# Mutating a minibinder against Arthrobacter acyl-CoA dehydrogenase

The target was acyl-CoA dehydrogenase from Arthrobacter, possibly a single domain of it.

Target sequence: MDIVEFLLARIREDLQKSGELLGRPSLSASDRWYEERLLLEAQAKHAVVEVVGAARQAALASLLENGDAITGSTAQGLHWTDLVLKALTLPYTRHADYQPSWALP

Starting binder sequence: HGKKRRKKLFKKAEKLKERLEKFAAIESPSDAEIDAGYAVIYEALEILIALIMETDDPDELRRFTDLLNRVALLGAKHFANVQAKEAREAAQ

Structure prediction before any mutation:
């Protein structure tokens, strides 16, 4: 499983859980406020993963297309996107699909 | 213990994010601007990742992660500008 696919799956699960809780009529005002904040945070993480993942894919596509003539900017694009994606896996390190190769050094 | 140091480092990361905003606004960066923009990205990420891994305070973790996300979006914009510039030059 690719790191982006893993993150999107985990964040989608968080979004689904928040949506289920927010849909309950018995939810207190304080629980609703808290859950709405978690929903917004998960939505923001989802957007970041999509944007950073697209940048990573663009860098990979550029490497495959250009071969040995790759500029340093393309290699730098791969490295910083890997750092971000690995950092975002930290809440999910106990998930069964988590890969130890994603650990930050 | 360490909270004062983390606050100082977080302020440094915030200043780096402000610098990155300026680089991300450059649609056709020079080679020097490309390199400088990436240097700011790496320095900000290094600080923020270290802060995230160090803290056991949930409020700090949320704040550090929020800034990491903002740096990541700006970094993606800088990268997109670089890729668009290189594509335009290759088409000439």
């Amino acid at each position: 499983m690719d790191i982006v696919e893993f993150l999107l799956a985990r964040i989608r699960e968080d979004l689904q859980k928040s949506g289920e809780l927010l849909g309950r009529p018995s939810l207190s005002a304080s629980d609703r406020w808290y859950e709405e904040r978690l929903l917004l945070e998960a939505q923001a993480k989802h957007a970041v993963v999509e944007v950073v993942g697209a940048a990573r894919q663009a860098a990979l596509a550029s490497l495959l297309e250009n071969g040995d003539a790759i500029t340093g900017s393309t290699a730098q694009g791969l490295h910083w996107t890997d750092l971000v994606l690995k950092a975002l896996t930290l809440p999910y390190t106990r998930h069964a699909d988590y890969q130890p190769s994603w650990a930050l050094p | 213990h360490g909270k004062k140091r983390r606050k100082k480092l977080f302020k440094k990361a915030e200043k780096l994010k402000e610098r990155l905003e300026k680089f991300a606004a450059i649609e056709s960066p020079s080679d020097a601007e490309i390199d400088a923009g990436y240097a700011v990205i790496y320095e900000a990420l290094e600080i923020l990742i270290a802060l995230i891994m160090e803290t056991d305070d949930p409020d700090e973790l949320r704040r550090f992660t929020d800034l990491l996300n903002r740096v990541a979006l700006l970094g993606a914009k800088h990268f997109a500008n670089v890729q668009a510039k290189e594509a335009r030059e290759a088409a000439q």

All structures and effects on binding were computed, and none was measured experimentally.

## Design 1: Y42F/I49V

On the binder's second helix, Y42 hydrogen-bonded to the backbone of target Q76 and lay against H79, W80 and L83, while I49 met target L83, A87 and L104. Computationally, Y42F/I49V bound very unfavorably compared with the reference, the best design so far and here the starting binder. No reliable pose emerged. Losing the hydroxyl, shortening the hydrophobic side chain, or both could have been responsible.

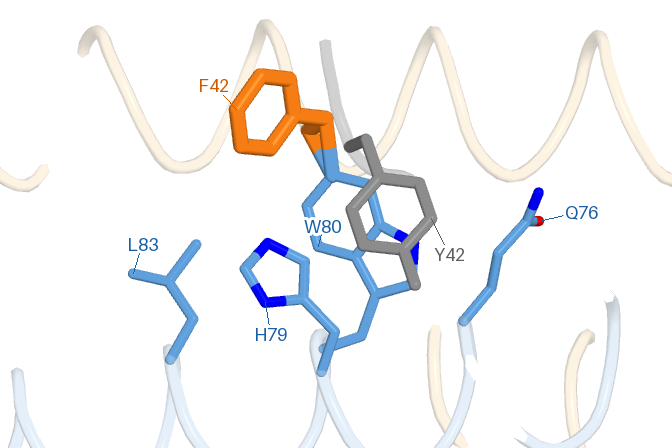
Y42F beside target Q76, H79, W80 and L83, with the old side chain gray, the new one orange and target residues blue. These views use one predicted model apiece and draw its polar contacts as dashes; the text counts only contacts that most of the models share.

## Design 2: N69S

N69, on the binder's third helix, rested against target V48. When N69S was modeled, the complex was strongly destabilized. Serine only grazed V48 and was probably too short to cover that hydrophobic surface.

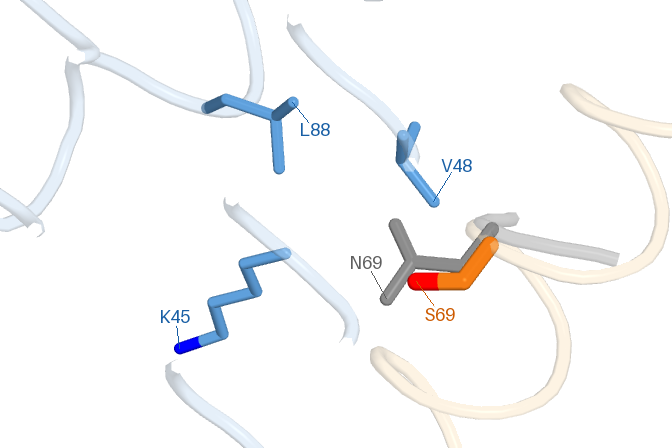
N69S with target K45, V48 and L88.

## Design 3: I49M/L68F

Binder I49 contacted target L83, A87 and L104, and L68, on the third helix, brushed target A87 and L88. The I49M/L68F variant was predicted to bind far less avidly than the reference. Methionine kept the same partners, and phenylalanine engaged target V84, A87 and L88. Binder F79 gained target W80 and T81, but the second helix lost contacts with target Q76, W80 and L104. Either mutation may have shifted how the helices sat.

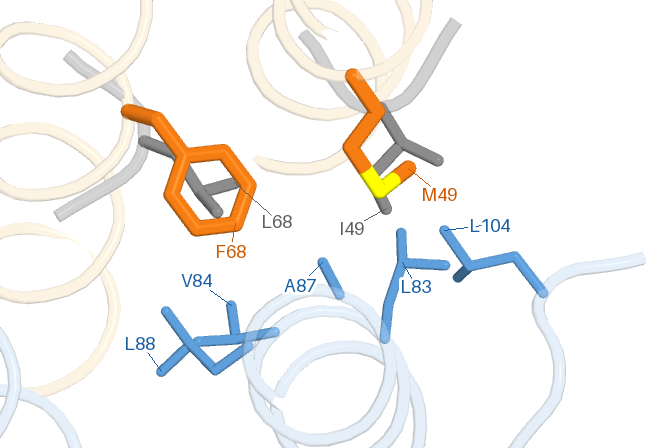
I49M/L68F among target L83, V84, A87, L88 and L104.

## Design 4: A76L

Binder A76, on the third helix, lightly touched target V51 and W80. Swapped into the reference, A76L severely impaired predicted binding. The binder could not be placed with confidence, suggesting that leucine overfilled the space between the helices.

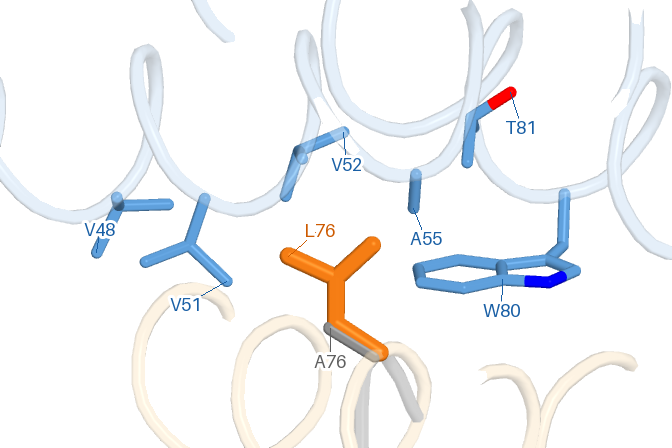
A76L laid onto the earlier design's pose, with target V48, V51, V52, A55, W80 and T81.

## Design 5: L68Y

Binder L68 sat just within reach of target A87 and L88. Computationally, the binder carrying L68Y bound much less favorably than the reference. It had no dependable pose, and a rigid aromatic ring may have been too bulky here.

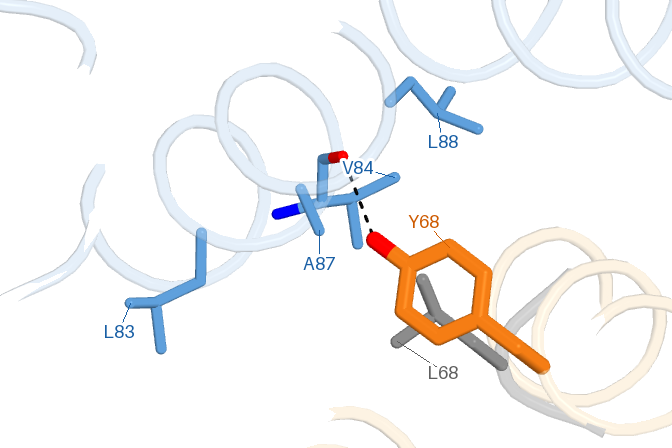
L68Y near target L83, V84, A87 and L88.

## Design 6: Y42F/F79Y

Binder Y42 hydrogen-bonded to the target Q76 backbone, and F79, on the third helix, covered target A55, A58, A59 and G77. When Y42F/F79Y was modeled, the complex was greatly destabilized. Its pose was uncertain. Y42F had now appeared in two poor designs, though never alone, and a new hydroxyl on the nonpolar alanine patch could also have been costly.

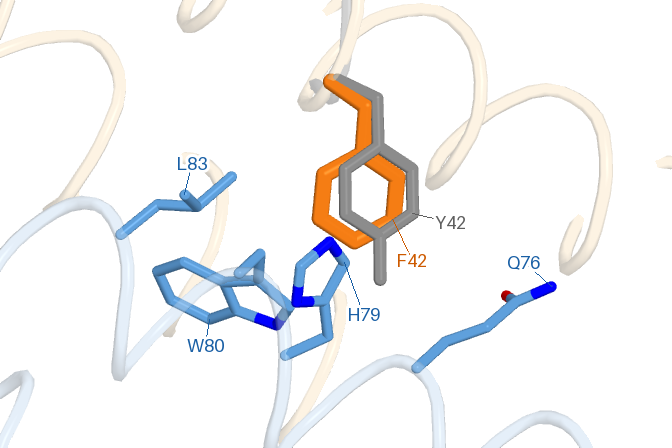
Y42F laid onto the earlier design's pose, with target Q76, H79, W80 and L83.

## Design 7: A76V

Binder A76 made only glancing contact with target V51 and W80. The A76V variant was expected to bind about as well as the reference, which stayed unchanged. Valine nestled against target V51, V52, A55 and W80, but the second helix lost contacts with target Q76, L83 and L104. The local gain apparently offset the losses elsewhere.

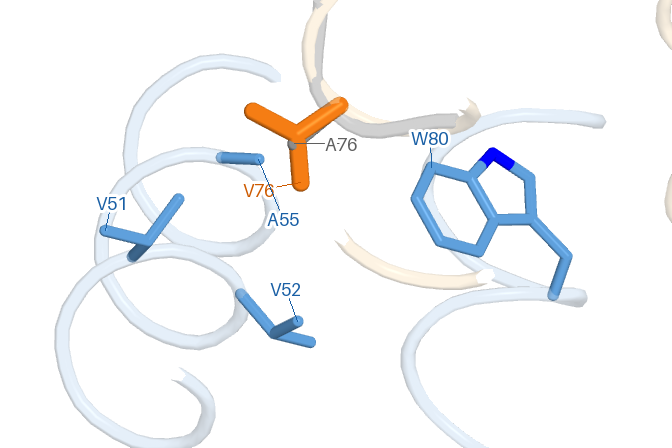
A76V among target V51, V52, A55 and W80.

## Design 8: I41V

Binder I41, on the second helix, leaned on target W80. In the model, introducing I41V sharply impaired binding. No trustworthy pose remained. Valine is only one carbon smaller, so the fit against the tryptophan may have depended on isoleucine's full reach.

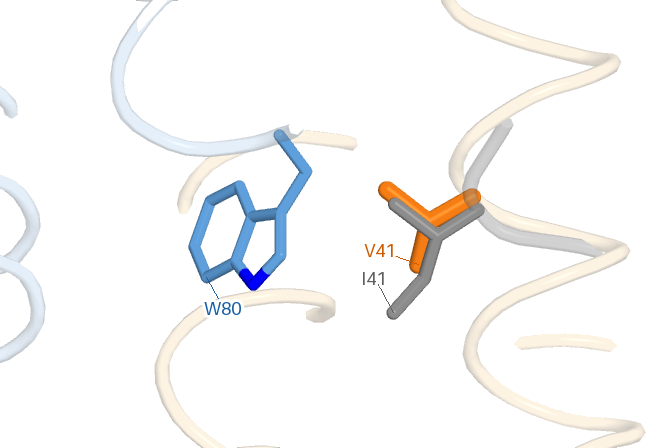
I41V beside target W80.

## Design 9: Y42N/L61Y

Binder Y42 spanned target Q76, H79, W80 and L83, whereas L61, on the third helix, had no steady partner. Computationally, Y42N/L61Y bound far more favorably than the reference and replaced it. N42 merely skimmed target H79, W80 and L83, Y61 grazed target L90 and P91, and binder L45 gained target L83. These light contacts did not explain so large a gain, and neither mutation could be credited alone. Tyrosine at 42 was evidently dispensable in this combination.

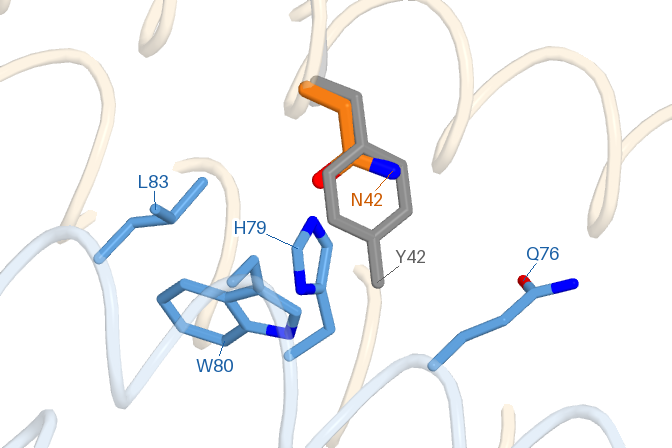
Y42N with target Q76, H79, W80 and L83.

## Design 10: N69Q

Binder N69 lay against target V48. When N69Q was modeled, the complex was stabilized, and this design became the reference. Glutamine had the same partner, so the contacts offered no clear explanation. Its extra methylene may have covered the valine better, consistent with the loss seen with the shorter serine.

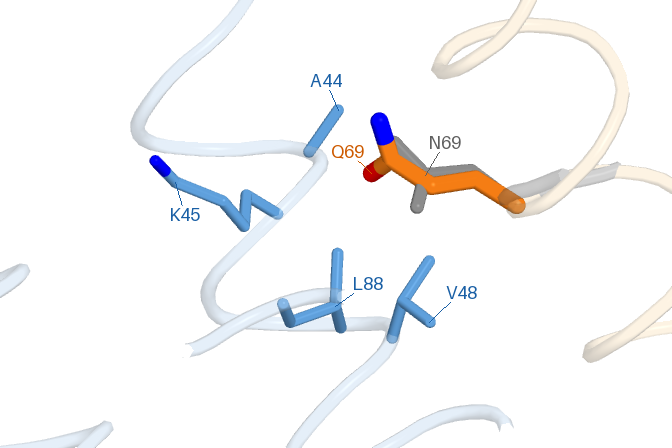
N69Q with target A44, K45, V48 and L88.

## Design 11: Y38F/I52M/Q69L

On the binder's second helix, Y38 contacted target S73, Q76 and W80, and I52 just reached target L90. Binder Q69 met target V48. The Y38F/I52M/Q69L variant was predicted to bind more avidly than the reference, and all three mutations were carried forward.

F38 kept the tyrosine's partners, M52 settled onto target A87 and L90, and L69 spread across target A44, K45, V48 and L88. Binder N42 also gained a hydrogen bond to target Q76, while binder L68 and A76 closed on target L88 and W80, respectively. Broader hydrophobic coverage was the likely benefit, although the individual contributions were not separated.

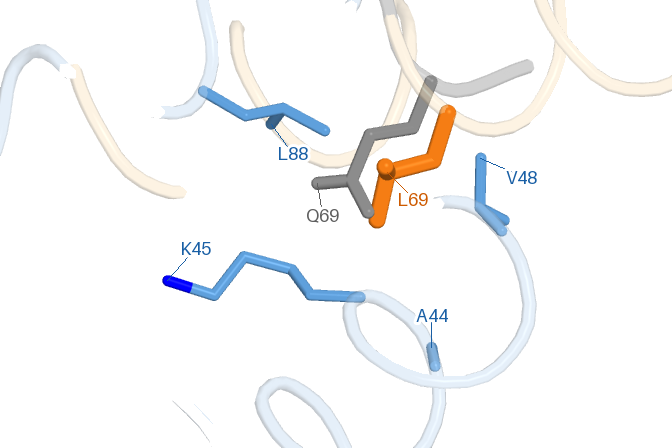
Q69L among target A44, K45, V48 and L88.

## Design 12: M53V/L69F/E86Y

Binder M53, on the second helix, contacted target L90 and L104, and L69 met target A44, K45, V48 and L88. On the third helix, binder E86 hydrogen-bonded to target S73. Swapped into the reference, M53V/L69F/E86Y impaired predicted binding. V53 lost target L104, F69 lost target L88, and Y86 traded the hydrogen bond for contact with target I70. Binder F38 also left target S73, and N42 lost its bond to target Q76. Any of these losses could have contributed.

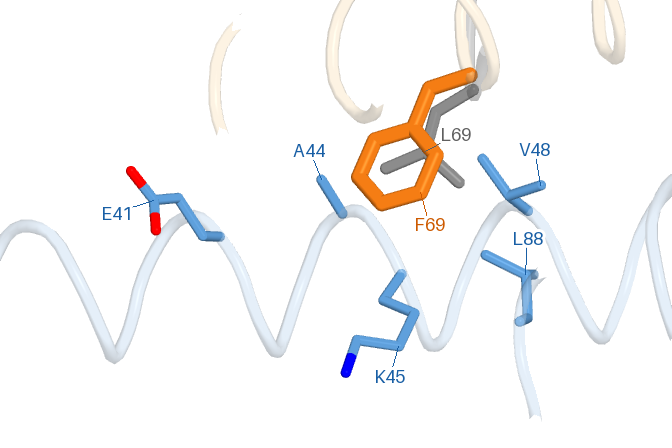
L69F with target E41, A44, K45, V48 and L88.

## Design 13: M53Q/G75A

Binder M53 lay on target L90 and L104, and G75, on the third helix, scarcely met target W80. Computationally, M53Q/G75A bound comparably to the reference and was not carried forward. Glutamine retained both leucines, suggesting that length mattered more than polarity there. Alanine added contact with W80, but binder F38 lost target S73 and L69 lost target A44.

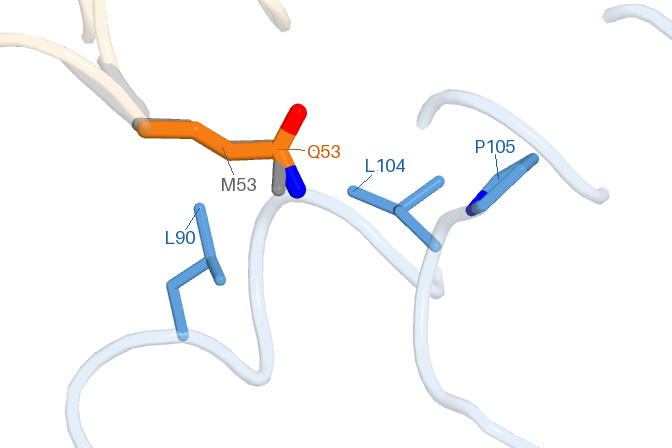
M53Q near target L90, L104 and P105.

## Design 14: A76G/F79I

Binder A76 now rested on target W80, and F79 covered target A55, A59, G77 and W80. When A76G/F79I was modeled, the complex was heavily destabilized. Both new residues made only faint contact, and binder M52 and M53 lost target A87 and L90, respectively. The smaller residues probably left the region around W80 underfilled, and glycine may also have weakened the helix.

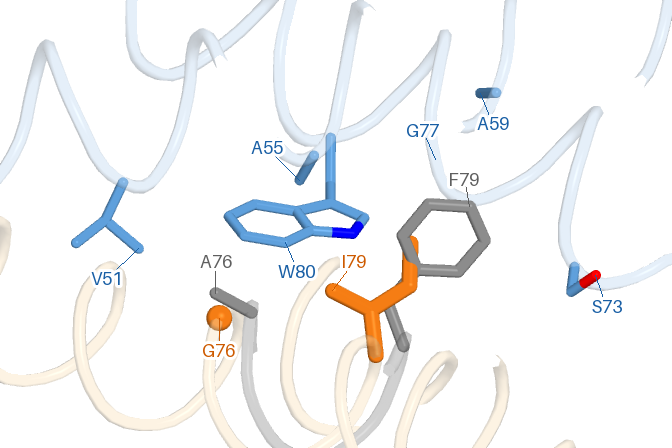
A76G/F79I with target V51, A55, A59, S73, G77 and W80.

## Design 15: F38L/A72L/Q83W

Binder F38 contacted target S73, Q76 and W80. On the third helix, A72 met target V84, and Q83 hydrogen-bonded to the backbone of target A58. The F38L/A72L/Q83W variant was expected to bind much less avidly than the reference. Its placement was unreliable. Removing a ring, crowding V84 and replacing the hydrogen-bonding amide were all plausible causes.

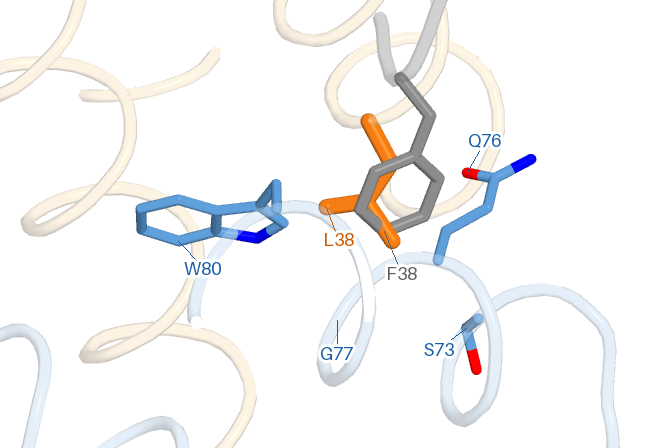
F38L beside target S73, Q76, G77 and W80.

## Design 16: L68Y

In the current reference, binder L68 sat against target L88. Introducing L68Y here greatly impaired predicted binding. Tyrosine hydrogen-bonded to the backbone of target L83 and V84 and contacted V84, A87 and L88. However, binder F38, L45 and M52 lost target S73, W80 and A87, respectively. The ring probably wedged the second helix away, in keeping with the earlier aromatics at this position.

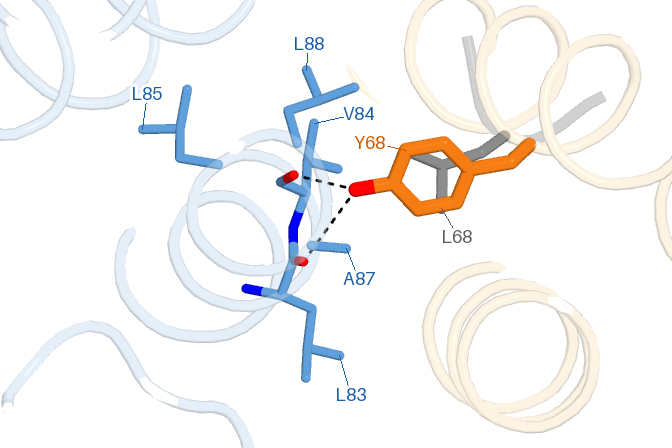
L68Y among target L83, V84, L85, A87 and L88.

## The final design and the target's preferences

Design 11 was the best overall, with a confident modeled interface and far better predicted binding than the starting binder, from which it differed by Y38F/Y42N/I52M/L61Y/N69L.

Final binder sequence: HGKKRRKKLFKKAEKLKERLEKFAAIESPSDAEIDAGFAVINEALEILIALMMETDDPDEYRRFTDLLLRVALLGAKHFANVQAKEAREAAQ

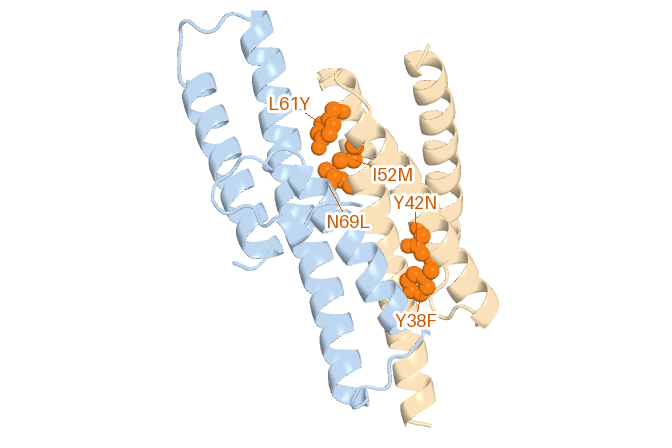
The final complex, with the target pale blue, the binder pale orange and side chains that differ from the start as orange spheres.

The predictions favored a closely fitted, mostly hydrophobic face formed by the binder's second and third helices. Binder F38, I41, L45, A76 and F79 surrounded target W80, with the best design keeping rings at 38 and 79 and isoleucine at 41. Binder I49, M52 and M53 covered target L83, A87, L90 and L104, next to binder Y61 on target P91. Position 53 appeared to accept a long side chain even if polar. Near target V48, position 69 favored glutamine over asparagine, and leucine in combination with other mutations.

The best model also held hydrogen bonds from binder N42, Q83 and E86 to target Q76, A58 and S73, respectively, and a salt bridge from binder R62 to target E41, none tested alone.

The predictions argued against shortening binder 41 or 69, against aromatics at 68, and against leucine at 76, where alanine or valine fitted. Extra contacts at one position brought no predicted gain when the second helix lost its hold elsewhere.